# Antibody Fv design against a nematode dynein light chain

This site on the dynein light chain of Panagrolaimus sp. JU765 posed a problem of mixed chemistry. Acidic and basic side chains crowded around a loop with exposed backbone, while the neighbouring helices mixed hydrophobic groups with lysines. An antibody had to accommodate both.

Target sequence: MSSPKTGKPMLRKSLNLSEDVTKAALELVGKAVDGRRNYVDMAEFIKKTFDTKFGGVWAVFVCKNGGSYVPNDKGEVVVDLDDLMFTIIKCRDAR

Starting Fv: VH: EVKLVESGGGLVKPGGSLKLSCTASGISVGDYRMSWVRQIPEKRLEWVASISTRGSTHYPDSVKGRFTISRDNVRNILYLQMSSLRSEDTALYYCARQFDSGYWGQGTLVTVSS VL: DIVMTQAAFSNPVTLGTSASISCRSTKSYDPGSVLSDLYWYLQKPGQSPQLLIYQLPLRASGVPDRFSSSGSGTDFTLRISRVEAEDVGVYYCAQDDKNPLTFGGGTKLEIK

Folding the sequences together gives this model.
Amino acid sequence: MSSPKTGKPMLRKSLNLSEDVTKAALELVGKAVDGRRNYVDMAEFIKKTFDTKFGGVWAVFVCKNGGSYVPNDKGEVVVDLDDLMFTIIKCRDAR
Amino acid sequence: EVKLVESGGGLVKPGGSLKLSCTASGISVGDYRMSWVRQIPEKRLEWVASISTRGSTHYPDSVKGRFTISRDNVRNILYLQMSSLRSEDTALYYCARQFDSGYWGQGTLVTVSS
Amino acid sequence: DIVMTQAAFSNPVTLGTSASISCRSTKSYDPGSVLSDLYWYLQKPGQSPQLLIYQLPLRASGVPDRFSSSGSGTDFTLRISRVEAEDVGVYYCAQDDKNPLTFGGGTKLEIK
């Protein structure tokens, strides 16, 4: 059995989000994968951290393959790590 | 319901070895970063080992080279192999799933005494 | 190593009033940083530690909103409004920003 390879989070795209948010996405994806394998747990960890750190309401999706398209006025960052794709979307403010 | 149950503690002489087990249910130990944390009687909590989902292990200098964390994902058991034990290793040893969750076992007591 | 420092005892409080427990870190933290993980645990007599707070201001599941935490830089506070008898125990702060993960020495909550 070959040793597992640890990939590096790679930015696929960042739309209407600051450089600080984009950097946080890359770092947090790595931490999420390091601490858990369940996709819902990964998404929840990232969402709760982004809600707390950046405010607003965030949605997070974790999948092995997929695509995303958001309205041009929405914030979105997509990060790849190994065979996983993390889609992080800033939703409209609830109030 | 997540449950972590430690076992394998006991009395051991200085220089001896002991292997602790943590049997998990409600989670798979391979799916989370897992840790051992010890508590010196009444006060001090000290982290002593972690293993990541990818198998990377980490230790503080106080136990590095003497303690080894491992797991058996089929049996769903986390281990702590302790060797070259010293009197200062006397503590209650907890198995824990760290980070944004608070799942801890009840601990197993290790006493290192002549 | 990052050292987390707590007084061994809180100021004694009357049941139903507020208590504050302080923690000081040798590393300065920005509570907005995604890489700064601060925790509060309660260990009730005879029990294992239980998580109260992870990442400011998040409360763990099942923790009442009378528990809150605040702070920045090197100084952090856990606040307990309307202290109840079941709140007796030792409170630990911890950090998991940089290995080794470290705990404060614990603060025993004293009730008059």
């Amino acid at each position: 059995m070959s040793s597992p390879k640890t990939g590096k989070p790679m930015l696929r795209k960042s739309l209407n989000l600051s450089e600080d948010v984009t950097k946080a996405a890359l770092e947090l994806v790595g931490k999420a994968v390091d601490g858990r394998r369940n996709y819902v747990d990964m998404a929840e960890f990232i969402k709760k951290t982004f809600d707390t750190k950046f405010g607003g309401v965030w949605a997070v999706f974790v999948c092995k393959n997929g695509g995303s398209y958001v309205p041009n006025d929405k914030g979105e960052v997509v990060v790849d790590l190994d065979d996983l794709m993390f889609t992080i979307i800033k939703c409209r403010d609830a109030r | 319901e997540v449950k972590l149950v430690e076992s394998g503690g006991g009395l051991v002489k200085p220089g001896g070895s002991l292997k602790l087990s943590c049997t998990a249910s409600g989670i798979s130990v391979g799916d989370y970063r897992m840790s051992w944390v010890r508590q010196i009687p009444e006060k001090r909590l000290e982290w002593v080992a972690s293993i990541s989902t990818r198998g990377s292990t980490h230790y503080p200098d106080s136990v590095k080279g003497r303690f080894t964390i491992s797991r058996d994902n089929v049996r769903n058991i986390l281990y702590l192999q302790m060797s070259s034990l010293r009197s200062e290793d006397t503590a209650l040893y907890y198995c824990a799933r760290q980070f944004d969750s608070g799942y801890w076992g009840q601990g197993t007591l290790v006493t290192v005494s002549s | 190593d990052i050292v987390m420092t707590q007084a061994a005892f809180s100021n004694p409080v009357t049941l139903g009033t507020s208590a504050s427990i302080s923690c000081r870190s040798t590393k300065s933290y920005d509570p907005g940083s995604v890489l700064s993980d601060l925790y509060w645990y309660l260990q009730k007599p005879g029990q294992s530690p239980q998580l109260l707070i992870y990442q400011l201001p998040l409360r763990a599941s099942g923790v009442p909103d009378r528990f809150s935490s605040s702070g920045s830089g090197t100084d952090f506070t856990l606040r307990i409004s309307r202290v109840e008898a079941e709140d007796v125990g030792v409170y630990y702060c911890a950090q998991d920003d940089k290995n080794p993960l470290t705990f404060g020495g614990g603060t025993k909550l004293e009730i008059k």

All structures were computed, and every effect described here came from a model's assessment of the predicted interface, with nothing measured. Numbering runs sequentially along each chain. Antibody residues carry VH or VL, and unprefixed residues belong to the target.

At the start, VH gripped the stretch from Val33 to Arg37, and VL lay across the helices bearing Leu28 and Thr49. Each candidate was made from, and compared with, the best design so far, called the template.

## CDR-H1 and the VL loops

VH Arg33Ala, in CDR-H1, was predicted to be neutral. Arginine and alanine made the same backbone-to-backbone hydrogen bond with Gly35, which suggested that the long side chain was dispensable. The template stayed as it was.

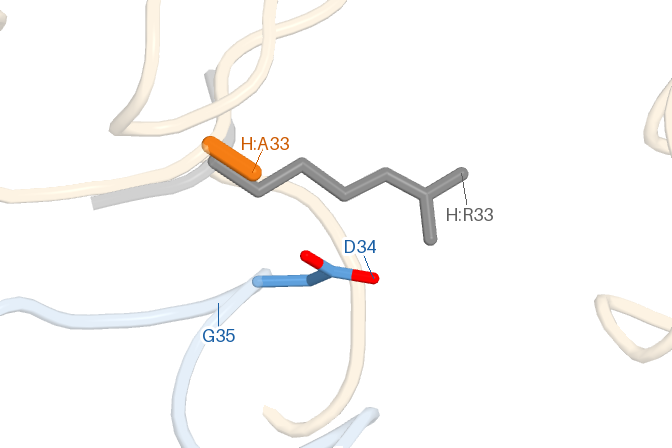
VH Arg33Ala beside Asp34 and Gly35, with the old side chain gray, the new one orange and target residues blue. In every panel, a dashed line is a polar contact in that particular model; some don't hold up in repeat predictions, and the text doesn't count them.

VH Arg33Ala/VL Asp96Glu also left predicted binding about the same and was not adopted. VL Asp96 in CDR-L3 had only grazed Lys31, and the longer glutamate found no steady partner. The Gly35 bond survived, although VH Thr53 lost its backbone-to-backbone bond with Asp34.

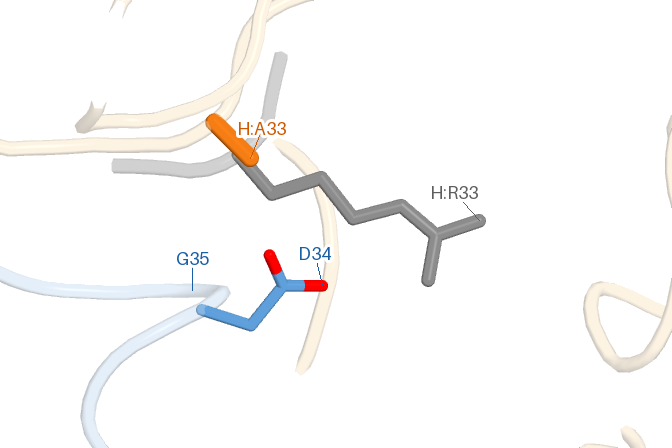
VH Arg33Ala with Asp34 and Gly35.

VH Arg33Ala/VL Gly32Val was expected to be a stronger binder and became the template. Since the alanine alone had been neutral, the CDR-L1 valine was the likelier cause. It brushed Lys53 where glycine had made no steady contact, while VH Arg54 lost a salt bridge to Asp82. So faint a new contact explained little, though valine might also have stiffened the loop.

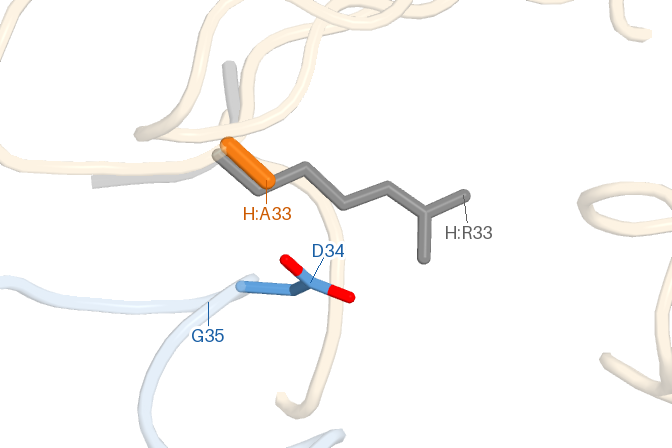
VH Arg33Ala near Asp34 and Gly35.

VL Pro100Leu was predicted to improve binding and was carried forward. Neither residue at this CDR-L3 position steadily touched the target, so contacts did not explain the gain. An indirect effect on loop shape or VH–VL packing was possible.

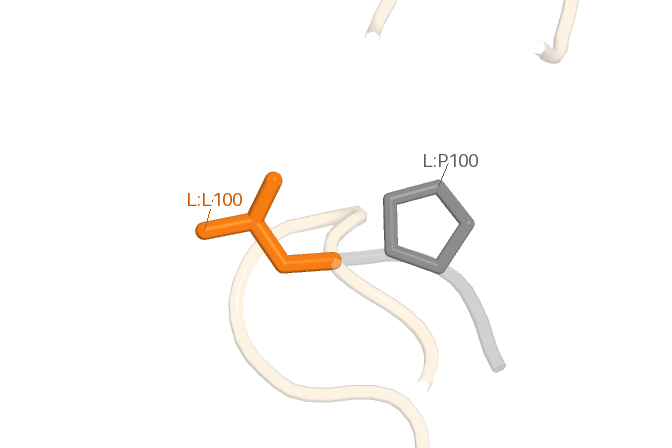
VL Pro100Leu, with no target residue close enough to be drawn.

## The Arg36 loop and the adjoining helices

VH Thr53Asp/Asp100Gln was predicted to be strongly deleterious. In the template, VH Thr53 of CDR-H2 nestled against Asp34 through Arg37 and hydrogen-bonded to the backbone of Val33 and Asp34, while VH Asp100 of CDR-H3 formed a salt bridge with Arg36. The candidate could not be placed reliably on the target. Putting an acid near Asp34 and removing one from Arg36 were both plausible causes.

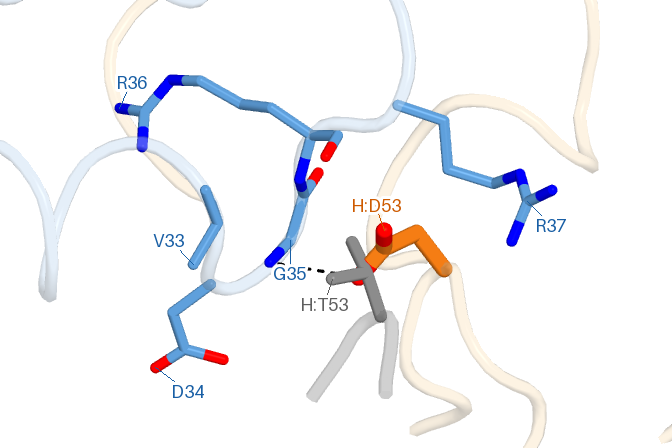
VH Thr53Asp with Val33, Asp34, Gly35, Arg36 and Arg37.

For VL Ser36Ala, in CDR-L1, the prediction was neutral, and the serine was retained. Its marginal contact with Lys53 disappeared, while the backbone of VL Pro31 picked up a hydrogen bond to that lysine. The hydroxyl seemed to matter little.

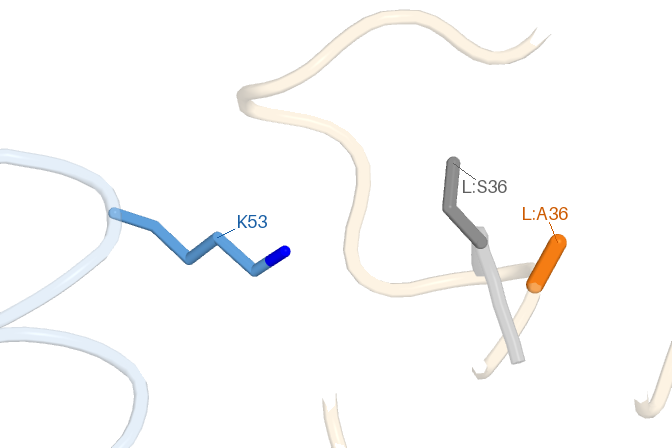
VL Ser36Ala and Lys53.

VL Val32Asp was expected to be a weaker binder. The valine had lightly touched Lys53 and Phe54, whereas aspartate held no steady contact, despite the nearby positive charge. With glycine also inferior, this position appeared to prefer a nonpolar side chain.

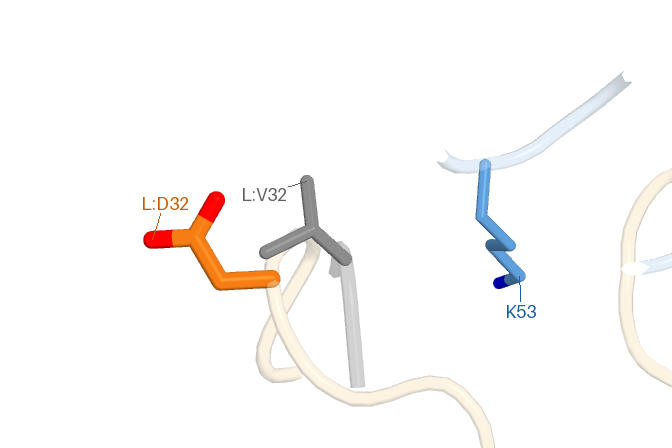
VL Val32Asp and Lys53.

VH Ser56Arg/VL Gln55Ile was predicted to be beneficial, and both mutations entered the template. In CDR-L2, glutamine had rested against Phe45 and Thr49, and isoleucine extended that packing to Thr52. A branched hydrocarbon plausibly suited the aromatic ring and threonine methyl groups. Neither serine nor arginine at VH 56 in CDR-H2 had a steady partner, but without separate tests the credit could not be assigned.

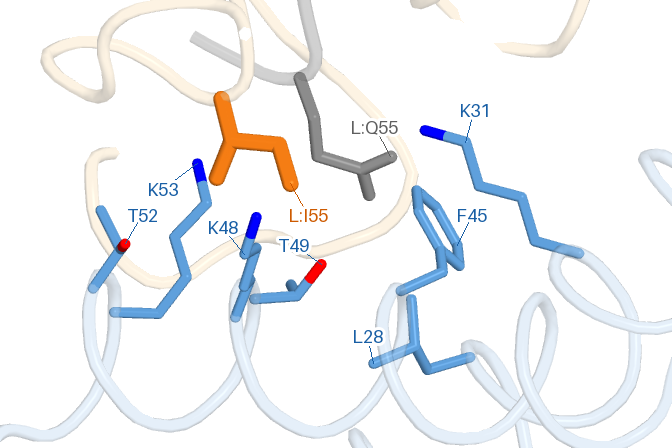
VL Gln55Ile amid Leu28, Lys31, Phe45, Lys48, Thr49, Thr52 and Lys53.

## Around Asp34, Arg37 and Lys53

VH Thr53Glu/VL Leu35Tyr was predicted to impair binding severely. Glutamate lost the threonine's hydrogen bonds to Val33 and Asp34 and bonded to the Gly35 backbone instead. The tyrosine in CDR-L1 reached Leu28 and Lys31 as well as the leucine's partner, Glu27. The whole pose shifted, VH Arg97 gained a salt bridge to Asp41, and VH Gly30 lost its bond to Arg37. Either larger side chain might have displaced the Fv.

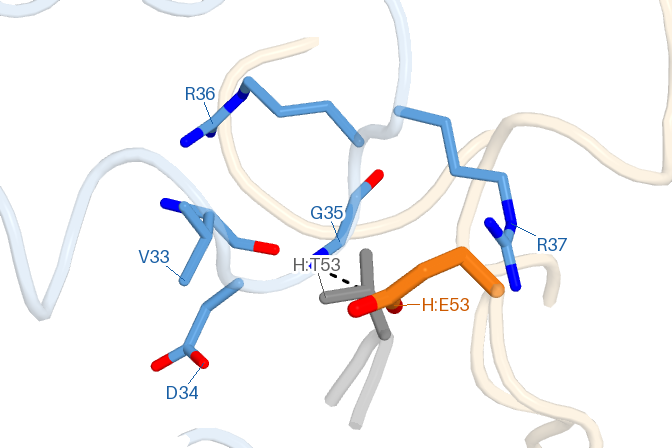
VH Thr53Glu with Val33, Asp34, Gly35, Arg36 and Arg37.

VH Ala33Ser/Arg54Asn was expected to bind more weakly. By this stage VH Arg54 in CDR-H2 paired with Asp34, lay against Val33 and hydrogen-bonded to the Gly7 backbone. The short, uncharged asparagine scarcely reached Asp34. Serine kept the backbone bond to Gly35 but lost alanine's packing there. Losing the arginine seemed the likelier cost, and a new bond from VH Ser52 to Asp34 did not offset the changes.

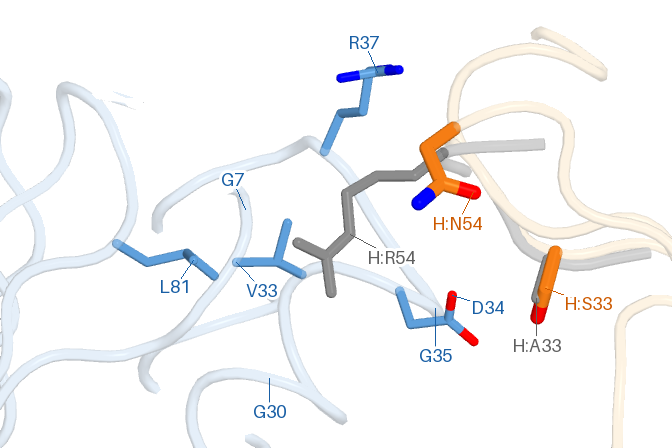
VH Arg54Asn and Ala33Ser with Gly7, Gly30, Val33, Asp34, Gly35, Arg37 and Leu81.

The CDR-L1 pair VL Tyr29Arg/Pro31Tyr was predicted to be deleterious. A tyrosine hydrogen bond to Lys53 gave way to a probably repulsive approach between arginine and lysine, and the new VL Tyr31 lost proline's faint contact with Lys53. VL Asp96 gained a salt bridge to Lys31, but the bonds from VH Tyr32 to Asp41 and from VL Val34 to Lys31 disappeared.

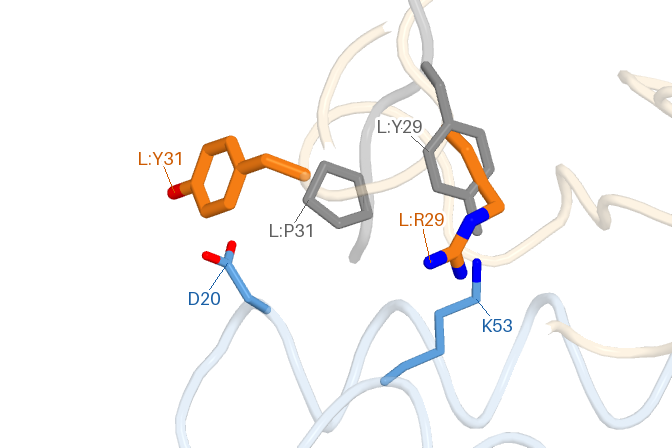
VL Tyr29Arg and Pro31Tyr with Asp20 and Lys53.

With VH Asp31Trp, in CDR-H1, the Fv was expected to be a weaker binder. Tryptophan kept the backbone bond and packing with Arg37 and even added Asn38, so the contacts offered no clear explanation. The acid might have complemented this arginine-rich loop without forming a salt bridge.

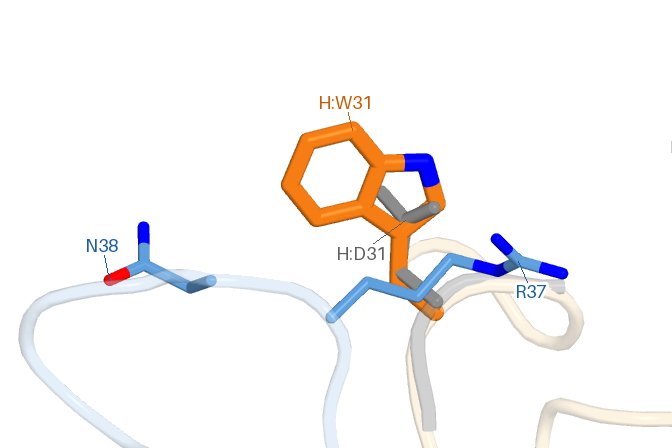
VH Asp31Trp with Arg37 and Asn38.

## The VH loops and the edge of CDR-L1

VH Ser52Tyr/Asp100Phe was predicted to impair binding greatly. Phenylalanine packed against Arg36 and Phe45 but gave up the salt bridge, while tyrosine in CDR-H2 touched Asp34 as serine had. VH Arg71 came close to the like-charged Arg37, and VL Ile55 lost Thr52. The missing ion pair, added bulk or both could have been responsible.

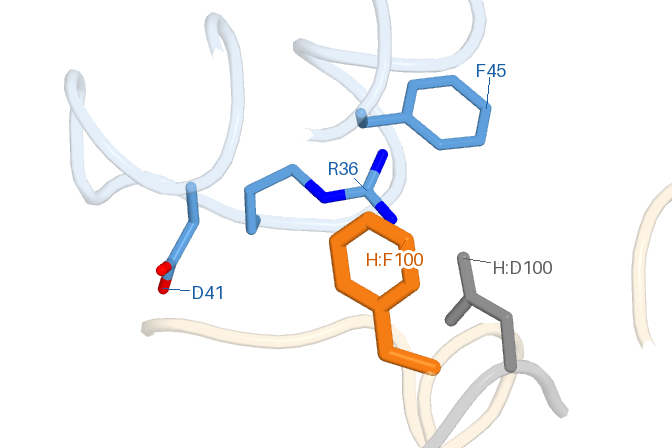
VH Asp100Phe with Arg36, Asp41 and Phe45.

Binding was also predicted to be impaired by VH Thr53Ser/Asp100Glu. Serine preserved the threonine's hydrogen bonds but no longer packed on Asp34 and Gly35, and glutamate kept the Arg36 salt bridge. Nearby, VH Gly30 lost its bond to Arg37, and VH Arg54 let go of Gly7 and Asp34. This suggested that exact shape mattered, whether through the missing methyl group or the longer acid.

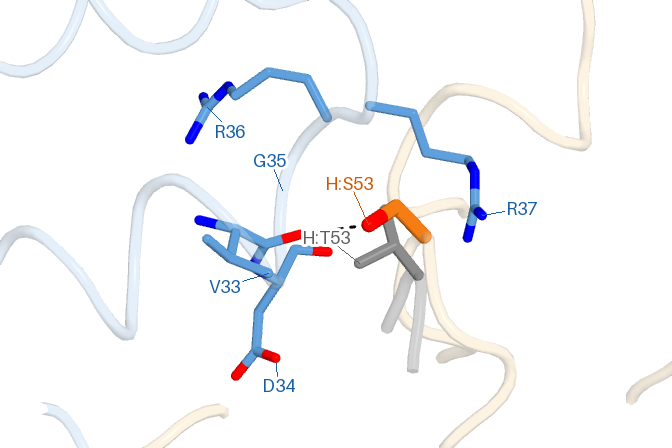
VH Thr53Ser with Val33, Asp34, Gly35, Arg36 and Arg37.

VH Gly30Asp/Tyr32Leu, both in CDR-H1, was predicted to be deleterious. Aspartate only repeated glycine's backbone bond to Arg37, and VH Arg71 again approached that arginine. Leucine still packed on Arg36 but had no hydroxyl to offer Asp41. That lost hydrogen bond was a plausible cause, though it was not isolated.

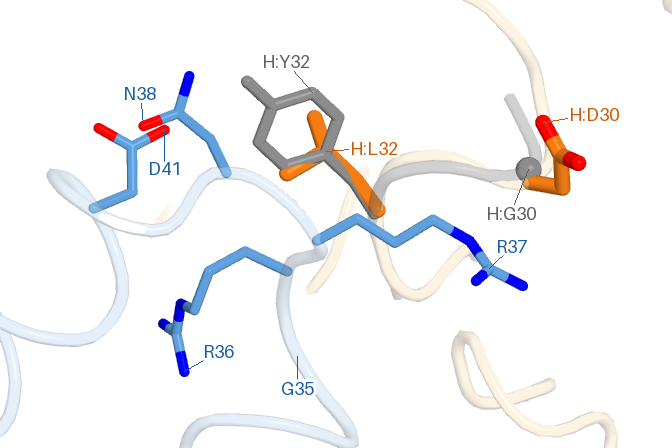
VH Tyr32Leu and Gly30Asp with Gly35, Arg36, Arg37, Asn38 and Asp41.

VH Arg56Asp/VL Ser36Leu was expected to be a much weaker binder. Where arginine had had no steady contact, aspartate placed a negative charge near Asp34. Leucine lost serine's light contacts with Lys31 and Lys53, and CDR-L1 loosened, with VL Tyr29 releasing Lys53 and VL Val34 losing Leu28 and Lys31. Because alanine had been tolerated at VL 36, any harm there more likely came from bulk than from the missing hydroxyl.

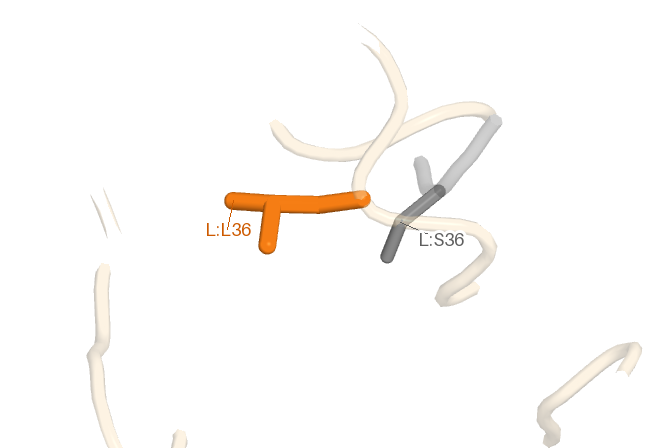
VL Ser36Leu, with no target residue near enough to be drawn.

## What the site asked of a binder

The best design carried VH Arg33Ala/Ser56Arg and VL Gly32Val/Gln55Ile/Pro100Leu. It was expected to be a much stronger binder than the starting Fv, although its modelled interface was only moderately confident.

Best design: VH: EVKLVESGGGLVKPGGSLKLSCTASGISVGDYAMSWVRQIPEKRLEWVASISTRGRTHYPDSVKGRFTISRDNVRNILYLQMSSLRSEDTALYYCARQFDSGYWGQGTLVTVSS VL: DIVMTQAAFSNPVTLGTSASISCRSTKSYDPVSVLSDLYWYLQKPGQSPQLLIYILPLRASGVPDRFSSSGSGTDFTLRISRVEAEDVGVYYCAQDDKNLLTFGGGTKLEIK

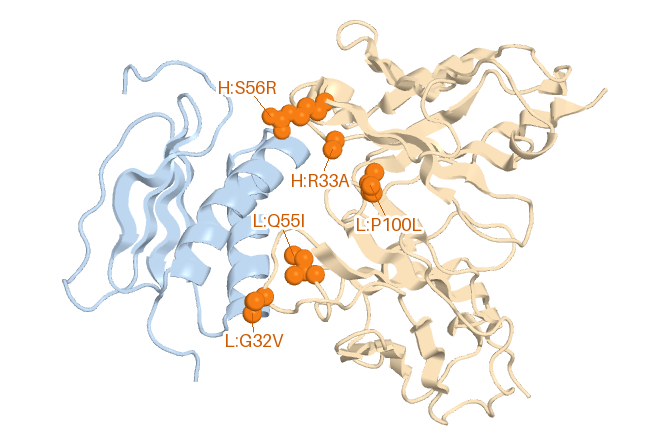
The whole final complex, with the target pale blue, the Fv pale orange and side chains that differ from the start as orange spheres.

On the VH side, the predictions favored a close fit to Val33 through Arg37. Backbone hydrogen bonds came from VH 30, 31 and 33, where a glycine, an aspartate and a small alanine served. Around them sat a compact threonine at VH 53, arginine at VH 54 for Asp34, tyrosine at VH 32 for Asp41, and aspartate at VH 100 for Arg36. Every candidate altering VH 53 or VH 100 fared worse, though each carried a second mutation.

On the VL side, they favored aliphatic side chains against the helices: VL Val34 on Ala24, Leu28 and Thr49, VL Ile55 on Phe45, Thr49 and Thr52, and VL Leu35 and VL Leu58 on Glu27 and Lys48. VL Tyr29 supplied an uncharged hydrogen-bond partner for Lys53. Valine at VL 32 and leucine at VL 100 were also preferred, perhaps for loop shape.

The predictions argued against acids near Asp34 or at VL 32, positive charge beside Lys53, and large aromatics that added contact at the expense of a charged partner or the established fit.